Side-chain replacements in a nanobody against a cyanophage baseplate protein

The target was a cyanophage baseplate Pam3 plug gp18 domain-containing protein, with the sequence: MNVFNVVDYADQQFGTIINGRRVTIRLRYNGTNDRWSFDLSIDDLPVLTGRRIVTGVDLLKPFNFGLGAIFAVAVTPGAVPDRAALPAGTVLLFQASDEEVEAAAA

The starting binder was a nanobody (VHH) of 121 residues: EVQLVESGGGLVQPGGSLRLSCAASGFIISRGLMSWVRQAPGKGLEWIGRISRKAITKYNPSLKSLVTISRDNSKNTLYLQMNSLRAEDTATYYCATLMLDHETGLMELYWGQGTTVTVSS

A model of the two together, with the target as the first chain:
Amino acid sequence: MNVFNVVDYADQQFGTIINGRRVTIRLRYNGTNDRWSFDLSIDDLPVLTGRRIVTGVDLLKPFNFGLGAIFAVAVTPGAVPDRAALPAGTVLLFQASDEEVEAAAA
Amino acid sequence: EVQLVESGGGLVQPGGSLRLSCAASGFIISRGLMSWVRQAPGKGLEWIGRISRKAITKYNPSLKSLVTISRDNSKNTLYLQMNSLRAEDTATYYCATLMLDHETGLMELYWGQGTTVTVSS
């Protein structure tokens, strides 16, 4: 499980290694709907653009990139991934392996 | 209901050691994936490591030599042993588990209130 450190900027980019590949995530805040979206690149190749961040679902569905899953989850019940919540850690953004997802769903 | 209660935090000197505990109720910790995370003041969350159902541990590479995760299934309790503590290890420490909420169909992270560790001379 890889927890992403979201800083207090409306447009940010960070990278990590998942299953031997360089994964780059760009987070962008949309003031119109008060929500975040992300772009995903694998080995510098863009594969997703403008994916809205919502809680509780695999944000990579229906695609199979071999990265497991990406989730946003509320730290407190009912928290939403608004402008302040991701930088504050009130909503947590993370990558989970296939094994971790399977164990959670059991 | 799932509940996680962290304890064992406090003030410790640099170079010291501390063991944190996480008492679980509402589920059996040996059936799930248990994690430790921490949050330093004014910073984001940092993943420390996890222990799988088969008791296989995985750690954040930057912390691997400083921490050990274990569990006691008879007490339904997760542990984090921390050694060679530094000022930068000052944080609130949380245990967490990822679970599907069958009523909502949504994946959720359950975690406790945290226990605060302060490393200061």
């Amino acid at each position: 499980m890889n927890v992403f450190n979201v800083v207090d900027y409306a447009d940010q980019q960070f990278g990590t290694i998942i299953n031997g590949r360089r994964v780059t995530i760009r987070l962008r805040y949309n003031g119109t709907n008060d929500r975040w979206s992300f772009d995903l690149s694998i080995d510098d190749l863009p594969v997703l653009t403008g994916r809205r961040i919502v809680t509780g679902v695999d944000l990579l569905k229906p695609f199979n990139f071999g990265l497991g899953a990406i989730f946003a989850v509320a730290v407190t019940p009912g928290a939403v991934p608004d402008r302040a919540a991701l930088p504050a850690g009130t909503v947590l953004l993370f990558q989970a392996s296939d094994e971790e997802v399977e164990a959670a769903a059991a | 209901e799932v509940q996680l209660v962290e304890s064992g935090g406090g003030l410790v000197q640099p170079g010291g050691s501390l063991r944190l505990s996480c008492a679980a109720s509402g589920f059996i910790i040996s059936r799930g994936l248990m994690s430790w995370v921490r949050q330093a003041p004014g910073k984001g969350l940092e993943w420390i490591g996890r222990i799988s159902r088969k008791a296989i541990t995985k750690y954040n590479p930057s912390l691997k030599s400083l921490v050990t995760i274990s569990r006691d299934n008879s007490k339904n309790t997760l542990y984090l042993q921390m050694n060679s503590l530094r000022a930068e290890d000052t944080a609130t420490y949380y245990c967490a588990t990822l679970m599907l909420d069958h009523e909502t169909g949504l994946m959720e992270l359950y975690w406790g209130q945290g226990t605060t560790v302060t490393v200061s001379s």

The site combined a hydrophobic strand surface (Phe71, Val73, Leu92, Phe94), nearby loop residues (Met1, Val3, Gly56, Val75) and a helix rich in glutamate and alanine, running from Glu99 to Ala105. Numbering is sequential along each chain and follows no antibody scheme. All structures and effects on binding described here were computed, and none was measured.

The starting nanobody met this site mainly through CDR3. Its Leu98, Met107 and Leu109 lay against the strands, while the backbones of Leu100 and Met107 were hydrogen-bonded to those of target Ala104 and Gly56, respectively. Leu33 in CDR1 rested on the helix, and framework residues Leu45, Trp47 and Trp111 added nonpolar contacts.

The first mutant changed binder Leu109 to Val and ranked lower than the starting design. The leucine had rested against target Met1 and Val73. The mutant could not be placed on the target with confidence, so its contacts were unknown, but valine is a carbon shorter and may have fallen short of that surface.

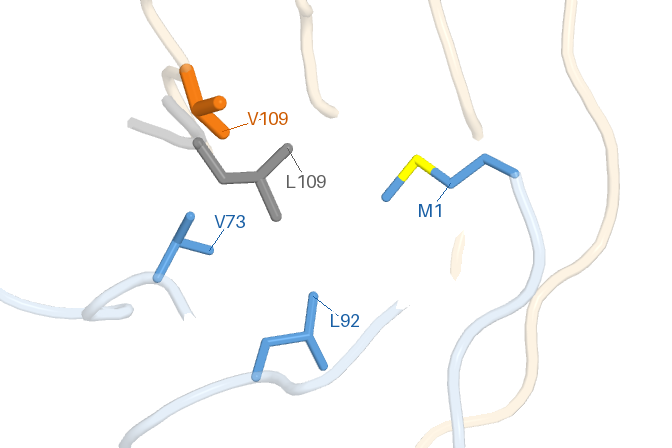
Leu109 to Val, overlaid on the starting pose near target Met1, Val73 and Leu92, with the old side chain gray, the new one orange and target residues blue. Throughout, dashed lines are the polar contacts of just the one model drawn; the text follows the consensus of the predictions, so the two can differ.

Changing binder Met107 to Ser gave a mutant that scored below the start. Methionine had lain against target Phe71 and Ala104. No reliable pose emerged for the mutant. Serine could in principle keep the backbone hydrogen bond to Gly56, so lost nonpolar bulk seemed the likelier cause.

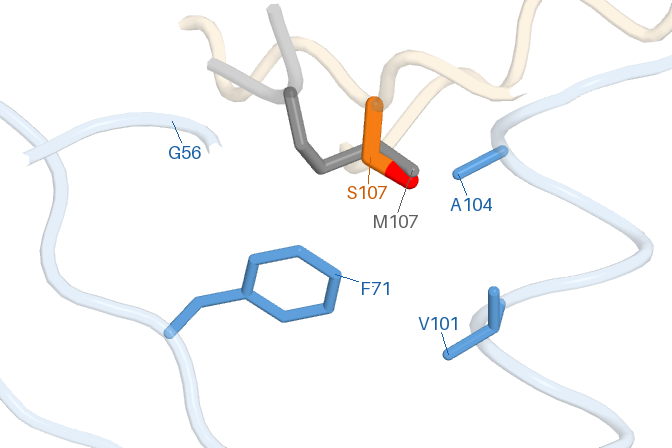
Met107 to Ser, overlaid on the starting pose beside target Gly56, Phe71, Val101 and Ala104.

When Leu106 to Val was combined with Met107 to Ser, the nanobody ranked far lower than the start. Binder Leu106 had covered target Gly56, so shortening both neighbours may have left that stretch of CDR3 poorly supported. The drop exceeded that for serine alone, suggesting an added cost from valine, though the binding geometry was uncertain.

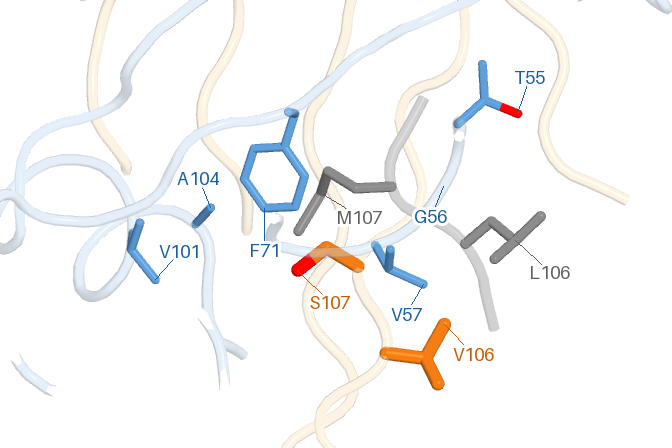
Leu106 to Val and Met107 to Ser, with target Thr55, Gly56, Val57 and Phe71.

The next mutant paired Arg50 to Thr in CDR2 with Met107 to Arg, and was expected to reduce affinity. Binder Arg50 had only grazed target Glu99 and Glu100. A charged group at 107 would plausibly sit badly against target Phe71, but with two replacements and no dependable pose, neither could be singled out.

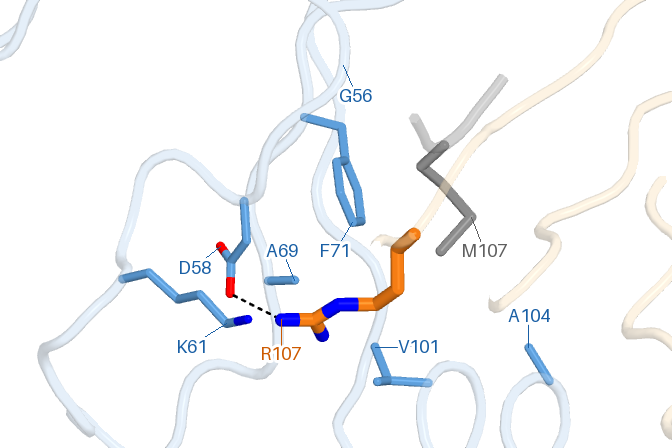
Met107 to Arg among target Gly56, Asp58, Lys61 and Phe71.

With binder Arg50 to His and Leu109 to Tyr together, the design scored below the start. Tyrosine brought a larger ring and a hydroxyl to the position that had touched target Met1 and Val73, while histidine largely removed a positive charge near the acidic helix. Either might have mattered, and the model was too uncertain to show new contacts.

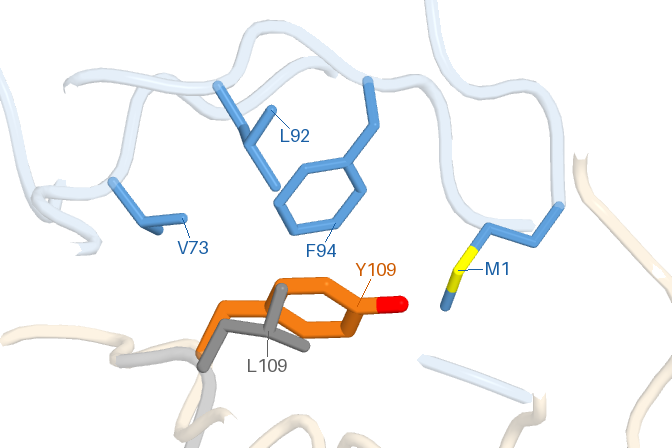
Leu109 to Tyr beside target Met1, Val73, Leu92 and Phe94.

Leu98 to Trp and Leu106 to Tyr, both in CDR3, gave a mutant that ranked lower. Leu98 had sat against target Phe94 and Ala104, where strand meets helix, and Leu106 against Gly56. The large rings may have crowded the interface, although the mutant had no well-defined placement in which to check this.

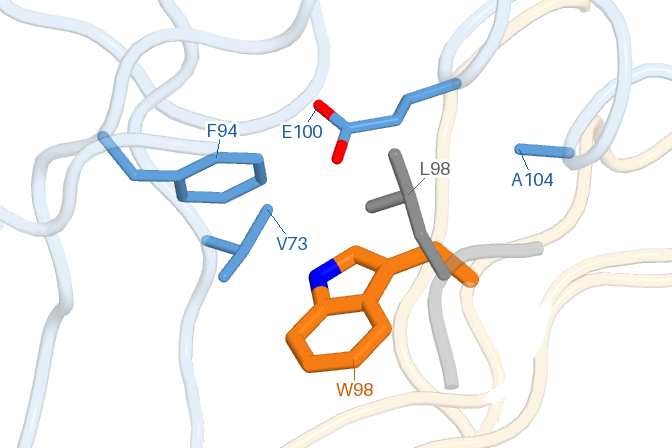
Leu98 to Trp with target Val73, Phe94, Glu100 and Ala104.

Binder Leu98 to Val with Met99 to Ile was predicted to reduce affinity. Met99 had made only glancing contact with target Ala104, whereas Leu98 had been seated against it and Phe94. Both new residues branch close to the backbone, which could alter the shape of CDR3 as well as its reach, but their contacts remained unresolved.

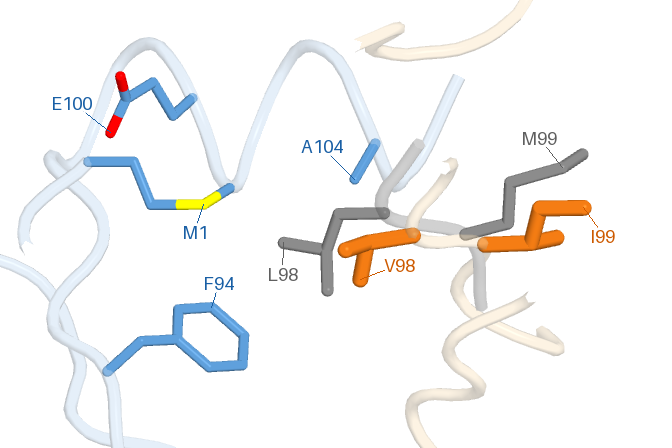
Leu98 to Val and Met99 to Ile near target Met1, Phe94, Glu100 and Ala104.

The single replacement of binder Leu98 to His scored far below the start. No trustworthy complex was obtained. Histidine has ring nitrogens that need hydrogen-bond partners, and the side chains of target Phe94 and Ala104 offer none, so the cost of burying a polar group was a reasonable explanation.

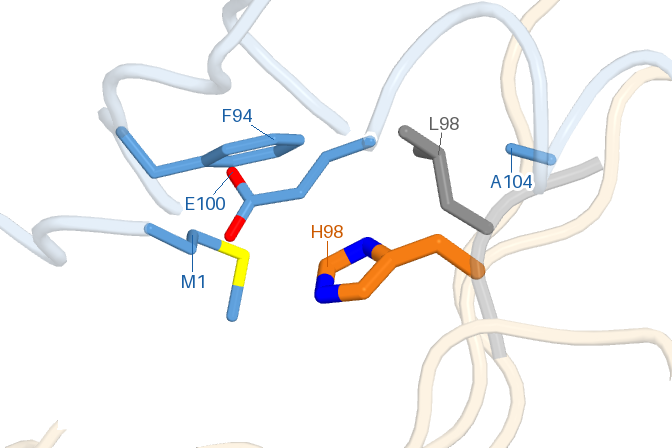
Leu98 to His beside target Met1, Phe94, Glu100 and Ala104.

Made on its own, binder Leu98 to Val ranked lower than the start. Valine was therefore unfavorable even without the replacement at 99. Its placement was again doubtful, but the milder loss than with histidine fitted a position that wanted both nonpolar character and enough length to reach target Phe94 and Ala104.

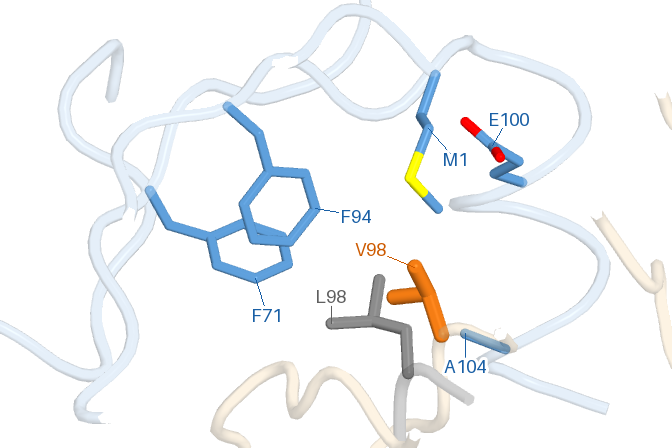
Leu98 to Val with target Phe71, Phe94, Glu100 and Ala104.

In CDR1, Leu33 to Arg was expected to reduce affinity. Leucine had leaned on target Glu100, so a salt bridge might have seemed possible, yet no convincing bound arrangement appeared. Perhaps the helix lay too close to accommodate so long a side chain, whatever its charge.

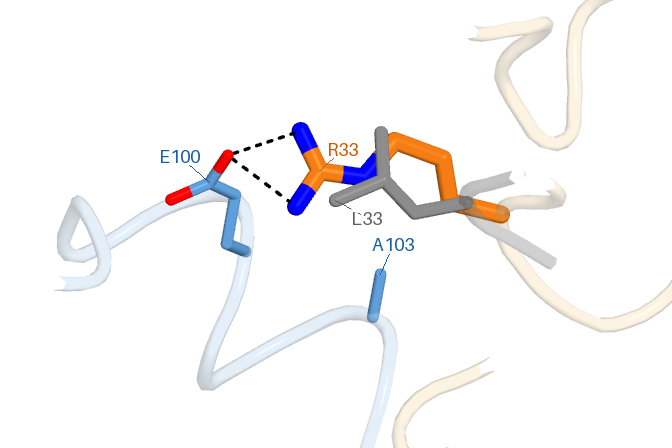
Leu33 to Arg next to target Glu100 and Ala103.

Taking binder Leu109 to Arg produced a mutant that ranked far lower than the start. Its contacts could not be assigned. The leucine's partners, target Met1 and Val73, have nonpolar side chains, and arginine would probably have had to shed water there with little in return.

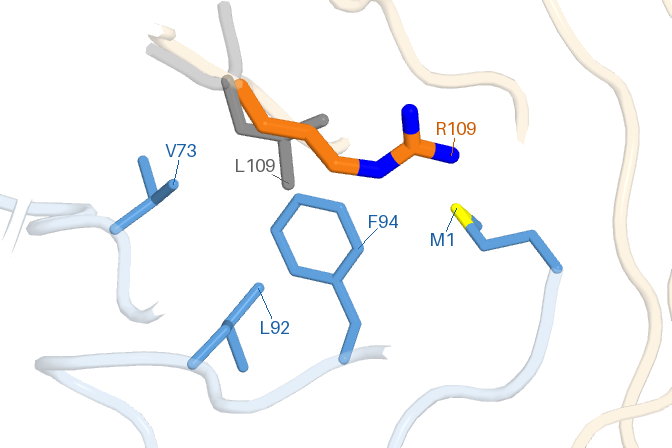
Leu109 to Arg among target Met1, Val73, Leu92 and Phe94.

At the same position, Leu109 to Asn scored below the start. Asparagine is close to leucine in size and shape but ends in a polar amide. Although the pose was unreliable, the result suggested that the patch at target Met1 and Val73 needed a hydrophobic partner as well as one of suitable size.

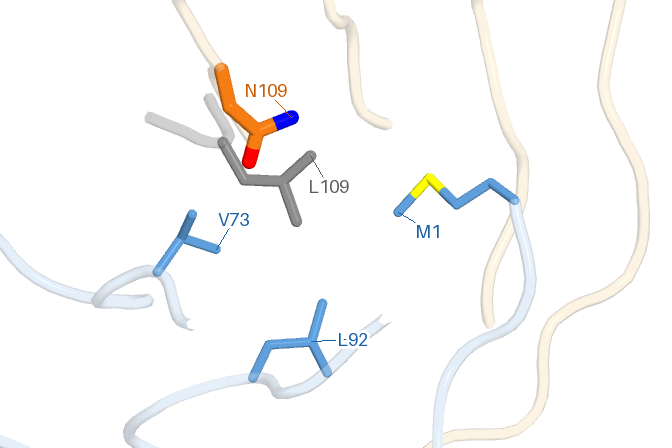
Leu109 to Asn, overlaid on the starting pose near target Met1, Val73 and Leu92.

Leu100 to Arg in CDR3 left the ranking essentially unchanged, and the start remained the best design so far. Arginine kept the backbone hydrogen bond to target Ala104 but gave up the packing against Ala105. Elsewhere, binder Leu45 reached target Val75 and binder Lys58 hydrogen-bonded to target Asn2, while binder Leu109 lost target Met1. Position 100 appeared to contribute mostly through its main chain.

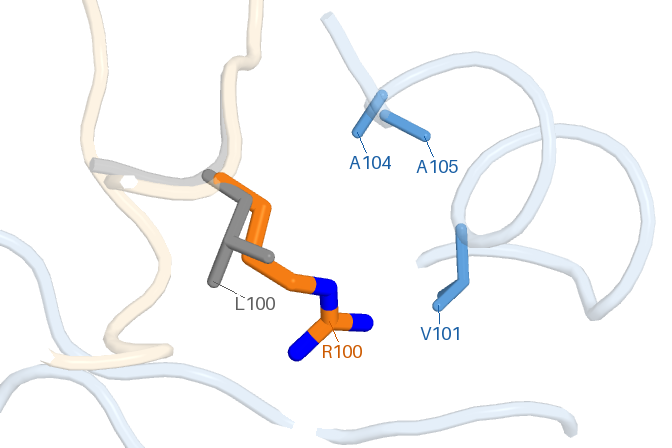
Leu100 to Arg beside target Val101, Ala104 and Ala105.

With binder Leu33 to Val, the modelled interface improved greatly, and this mutant became the best design so far. Leucine had packed against target Glu100, and valine lay against both Glu99 and Glu100. In CDR2, Arg53 gained salt bridges to target Glu99 and Glu102 and a backbone hydrogen bond with Glu99. The shorter side chain probably let the helix settle closer to the nanobody, which would also fit the poor result with arginine here.

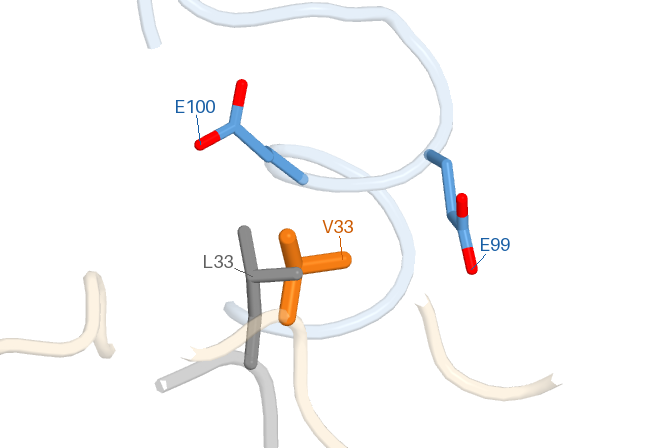
Leu33 to Val against target Glu99 and Glu100.

On the Val33 background, binder Ser52 to Asn and Leu100 to Lys together ranked higher, and both were carried forward. Serine had scarcely reached target Glu99, whereas the longer asparagine hydrogen-bonded to it. Lysine kept both the backbone bond to target Ala104 and the packing against Ala105, presumably through its methylene chain. Binder Arg50 gained a salt bridge to Glu99, while Arg53 lost its salt bridges and backbone bond. The new polar contacts at Glu99 offered a plausible explanation, but neither replacement was tested alone.

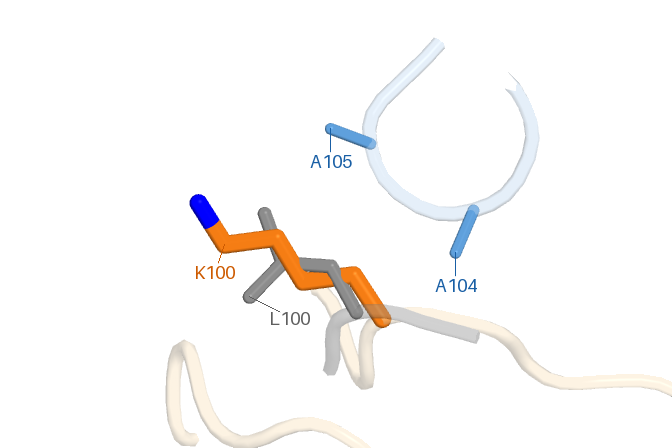
Leu100 to Lys alongside target Ala104 and Ala105.

Binder Val33 to Phe made the modelled interface deteriorate sharply relative to the best design so far. The ring touched target Met1 and Glu100 but not Glu99, and the salt bridge from binder Arg50 moved from Glu99 to Glu100. Binder Leu45 traded target Val3 and a backbone hydrogen bond with Asn5 for Val75, while binder Trp47 picked up Val3. Such widespread changes suggested that bulk at 33 had shifted the whole nanobody.

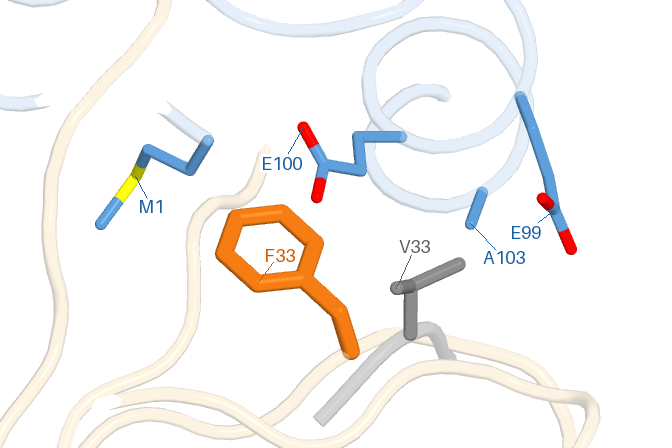
Val33 to Phe with target Met1, Glu99, Glu100 and Ala103.

A mutant carrying binder Arg50 to His and Met107 to Ile scored below the best design so far. Histidine lost the salt bridge to target Glu99 and found no consistent partner. Isoleucine held on to target Gly56 and Phe71 but no longer reached Ala104. Binder Leu98 also parted from Phe71 and Ala104, and Leu45 from target Val3, although Asn52 gained packing against Glu99. The lost charge pair and the thinner packing could each have contributed.

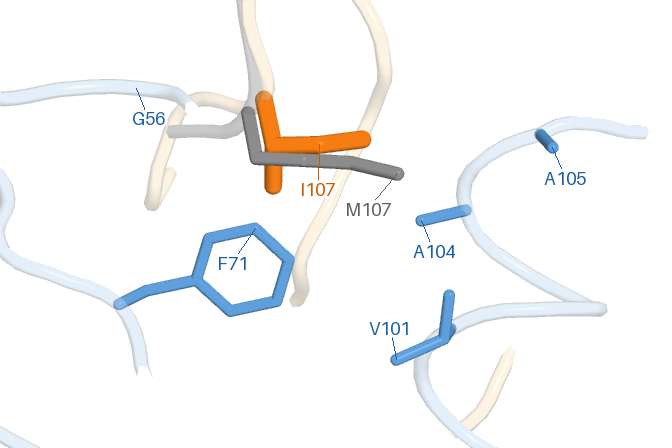
Met107 to Ile near target Gly56, Phe71, Val101 and Ala104.

Ser35 to Trp in CDR1, made with Leu109 to Val, ranked far lower than the best design so far. Serine had only brushed target Met1 and Glu100, and tryptophan packed against Met1. Valine kept the contact that Leu109 made with target Phe94 in this background and added Val73, so the local contacts did not explain the drop. Farther off, binder Val33 lost target Glu99, and Leu45 lost target Val3 and Asn5, while binder Trp47 gained Val3 and Arg50 paired with Glu100. The resemblance to the Phe33 mutant hinted at displacement by a bulky ring, but Val109 had also been unfavorable alone.

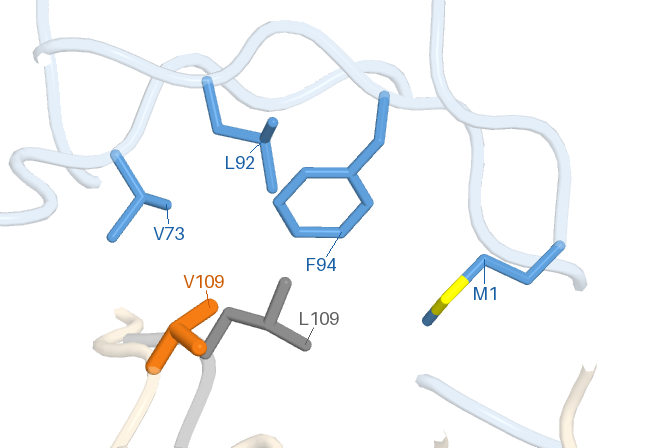
Leu109 to Val among target Met1, Val73, Leu92 and Phe94.

Binder Met107 to Tyr was expected to enhance affinity over the best design so far, and it was kept. Tyrosine preserved the backbone hydrogen bond to target Gly56 and the packing against Phe71 and Ala104, and it also reached Val101. Binder Arg53 regained its salt bridge with target Glu102. The broad ring seemed to fill the space between strand and helix more fully than methionine, consistent with the poorer showing of mutants carrying a small, branched or charged residue here.

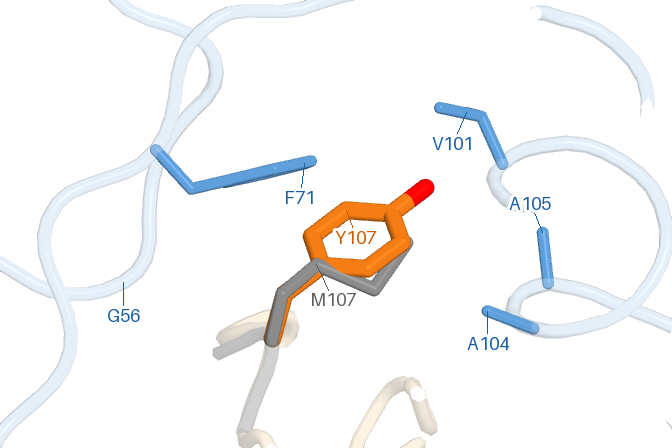
Met107 to Tyr with target Gly56, Phe71, Val101 and Ala104.

That mutant was the best design overall. It carried Leu33 to Val, Ser52 to Asn, Leu100 to Lys and Met107 to Tyr, ranked far higher than the start, and had a confidently predicted interface. Its sequence was: EVQLVESGGGLVQPGGSLRLSCAASGFIISRGVMSWVRQAPGKGLEWIGRINRKAITKYNPSLKSLVTISRDNSKNTLYLQMNSLRAEDTATYYCATLMKDHETGLYELYWGQGTTVTVSS

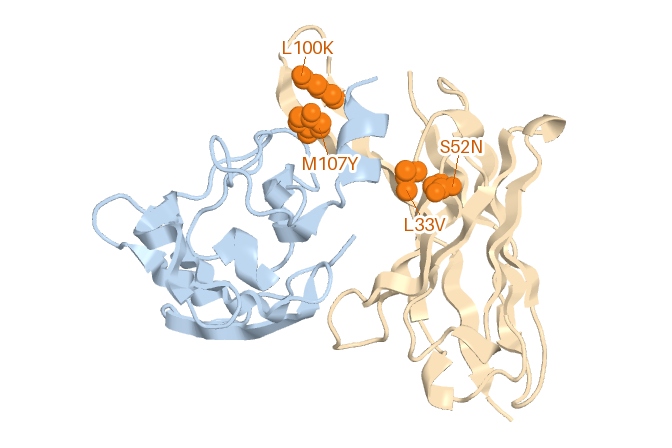
The whole final complex, with the target pale blue, the binder pale orange and the side chains that differ from the start shown as orange spheres.

Taken together, the predictions favored a binder that covered the target's hydrophobic strands with closely fitting CDR3 side chains. That meant leucine at 98 against target Phe71, Phe94 and Ala104, leucine at 109 against Val73 and Phe94, and tyrosine at 107 spanning Phe71, Val101 and Ala104. Backbone hydrogen bonds from binder positions 100 and 107 to target Ala104 and Gly56 secured the loop, and position 100 tolerated a long basic side chain. Binder Leu106 and framework Leu45, Trp47 and Trp111 extended the nonpolar surface.

At the acidic helix, the predictions favored a compact valine at binder position 33, with Arg50 and Asn52 engaging target Glu99 and Arg53 pairing with Glu102. They argued against long or bulky residues at 33, shorter or polar ones at 98 and 109, and serine at 107. Replacing Arg50 or Leu106, or putting large rings at 35, 98 or 109, also looked unfavorable, though that evidence came only from mutants with paired replacements.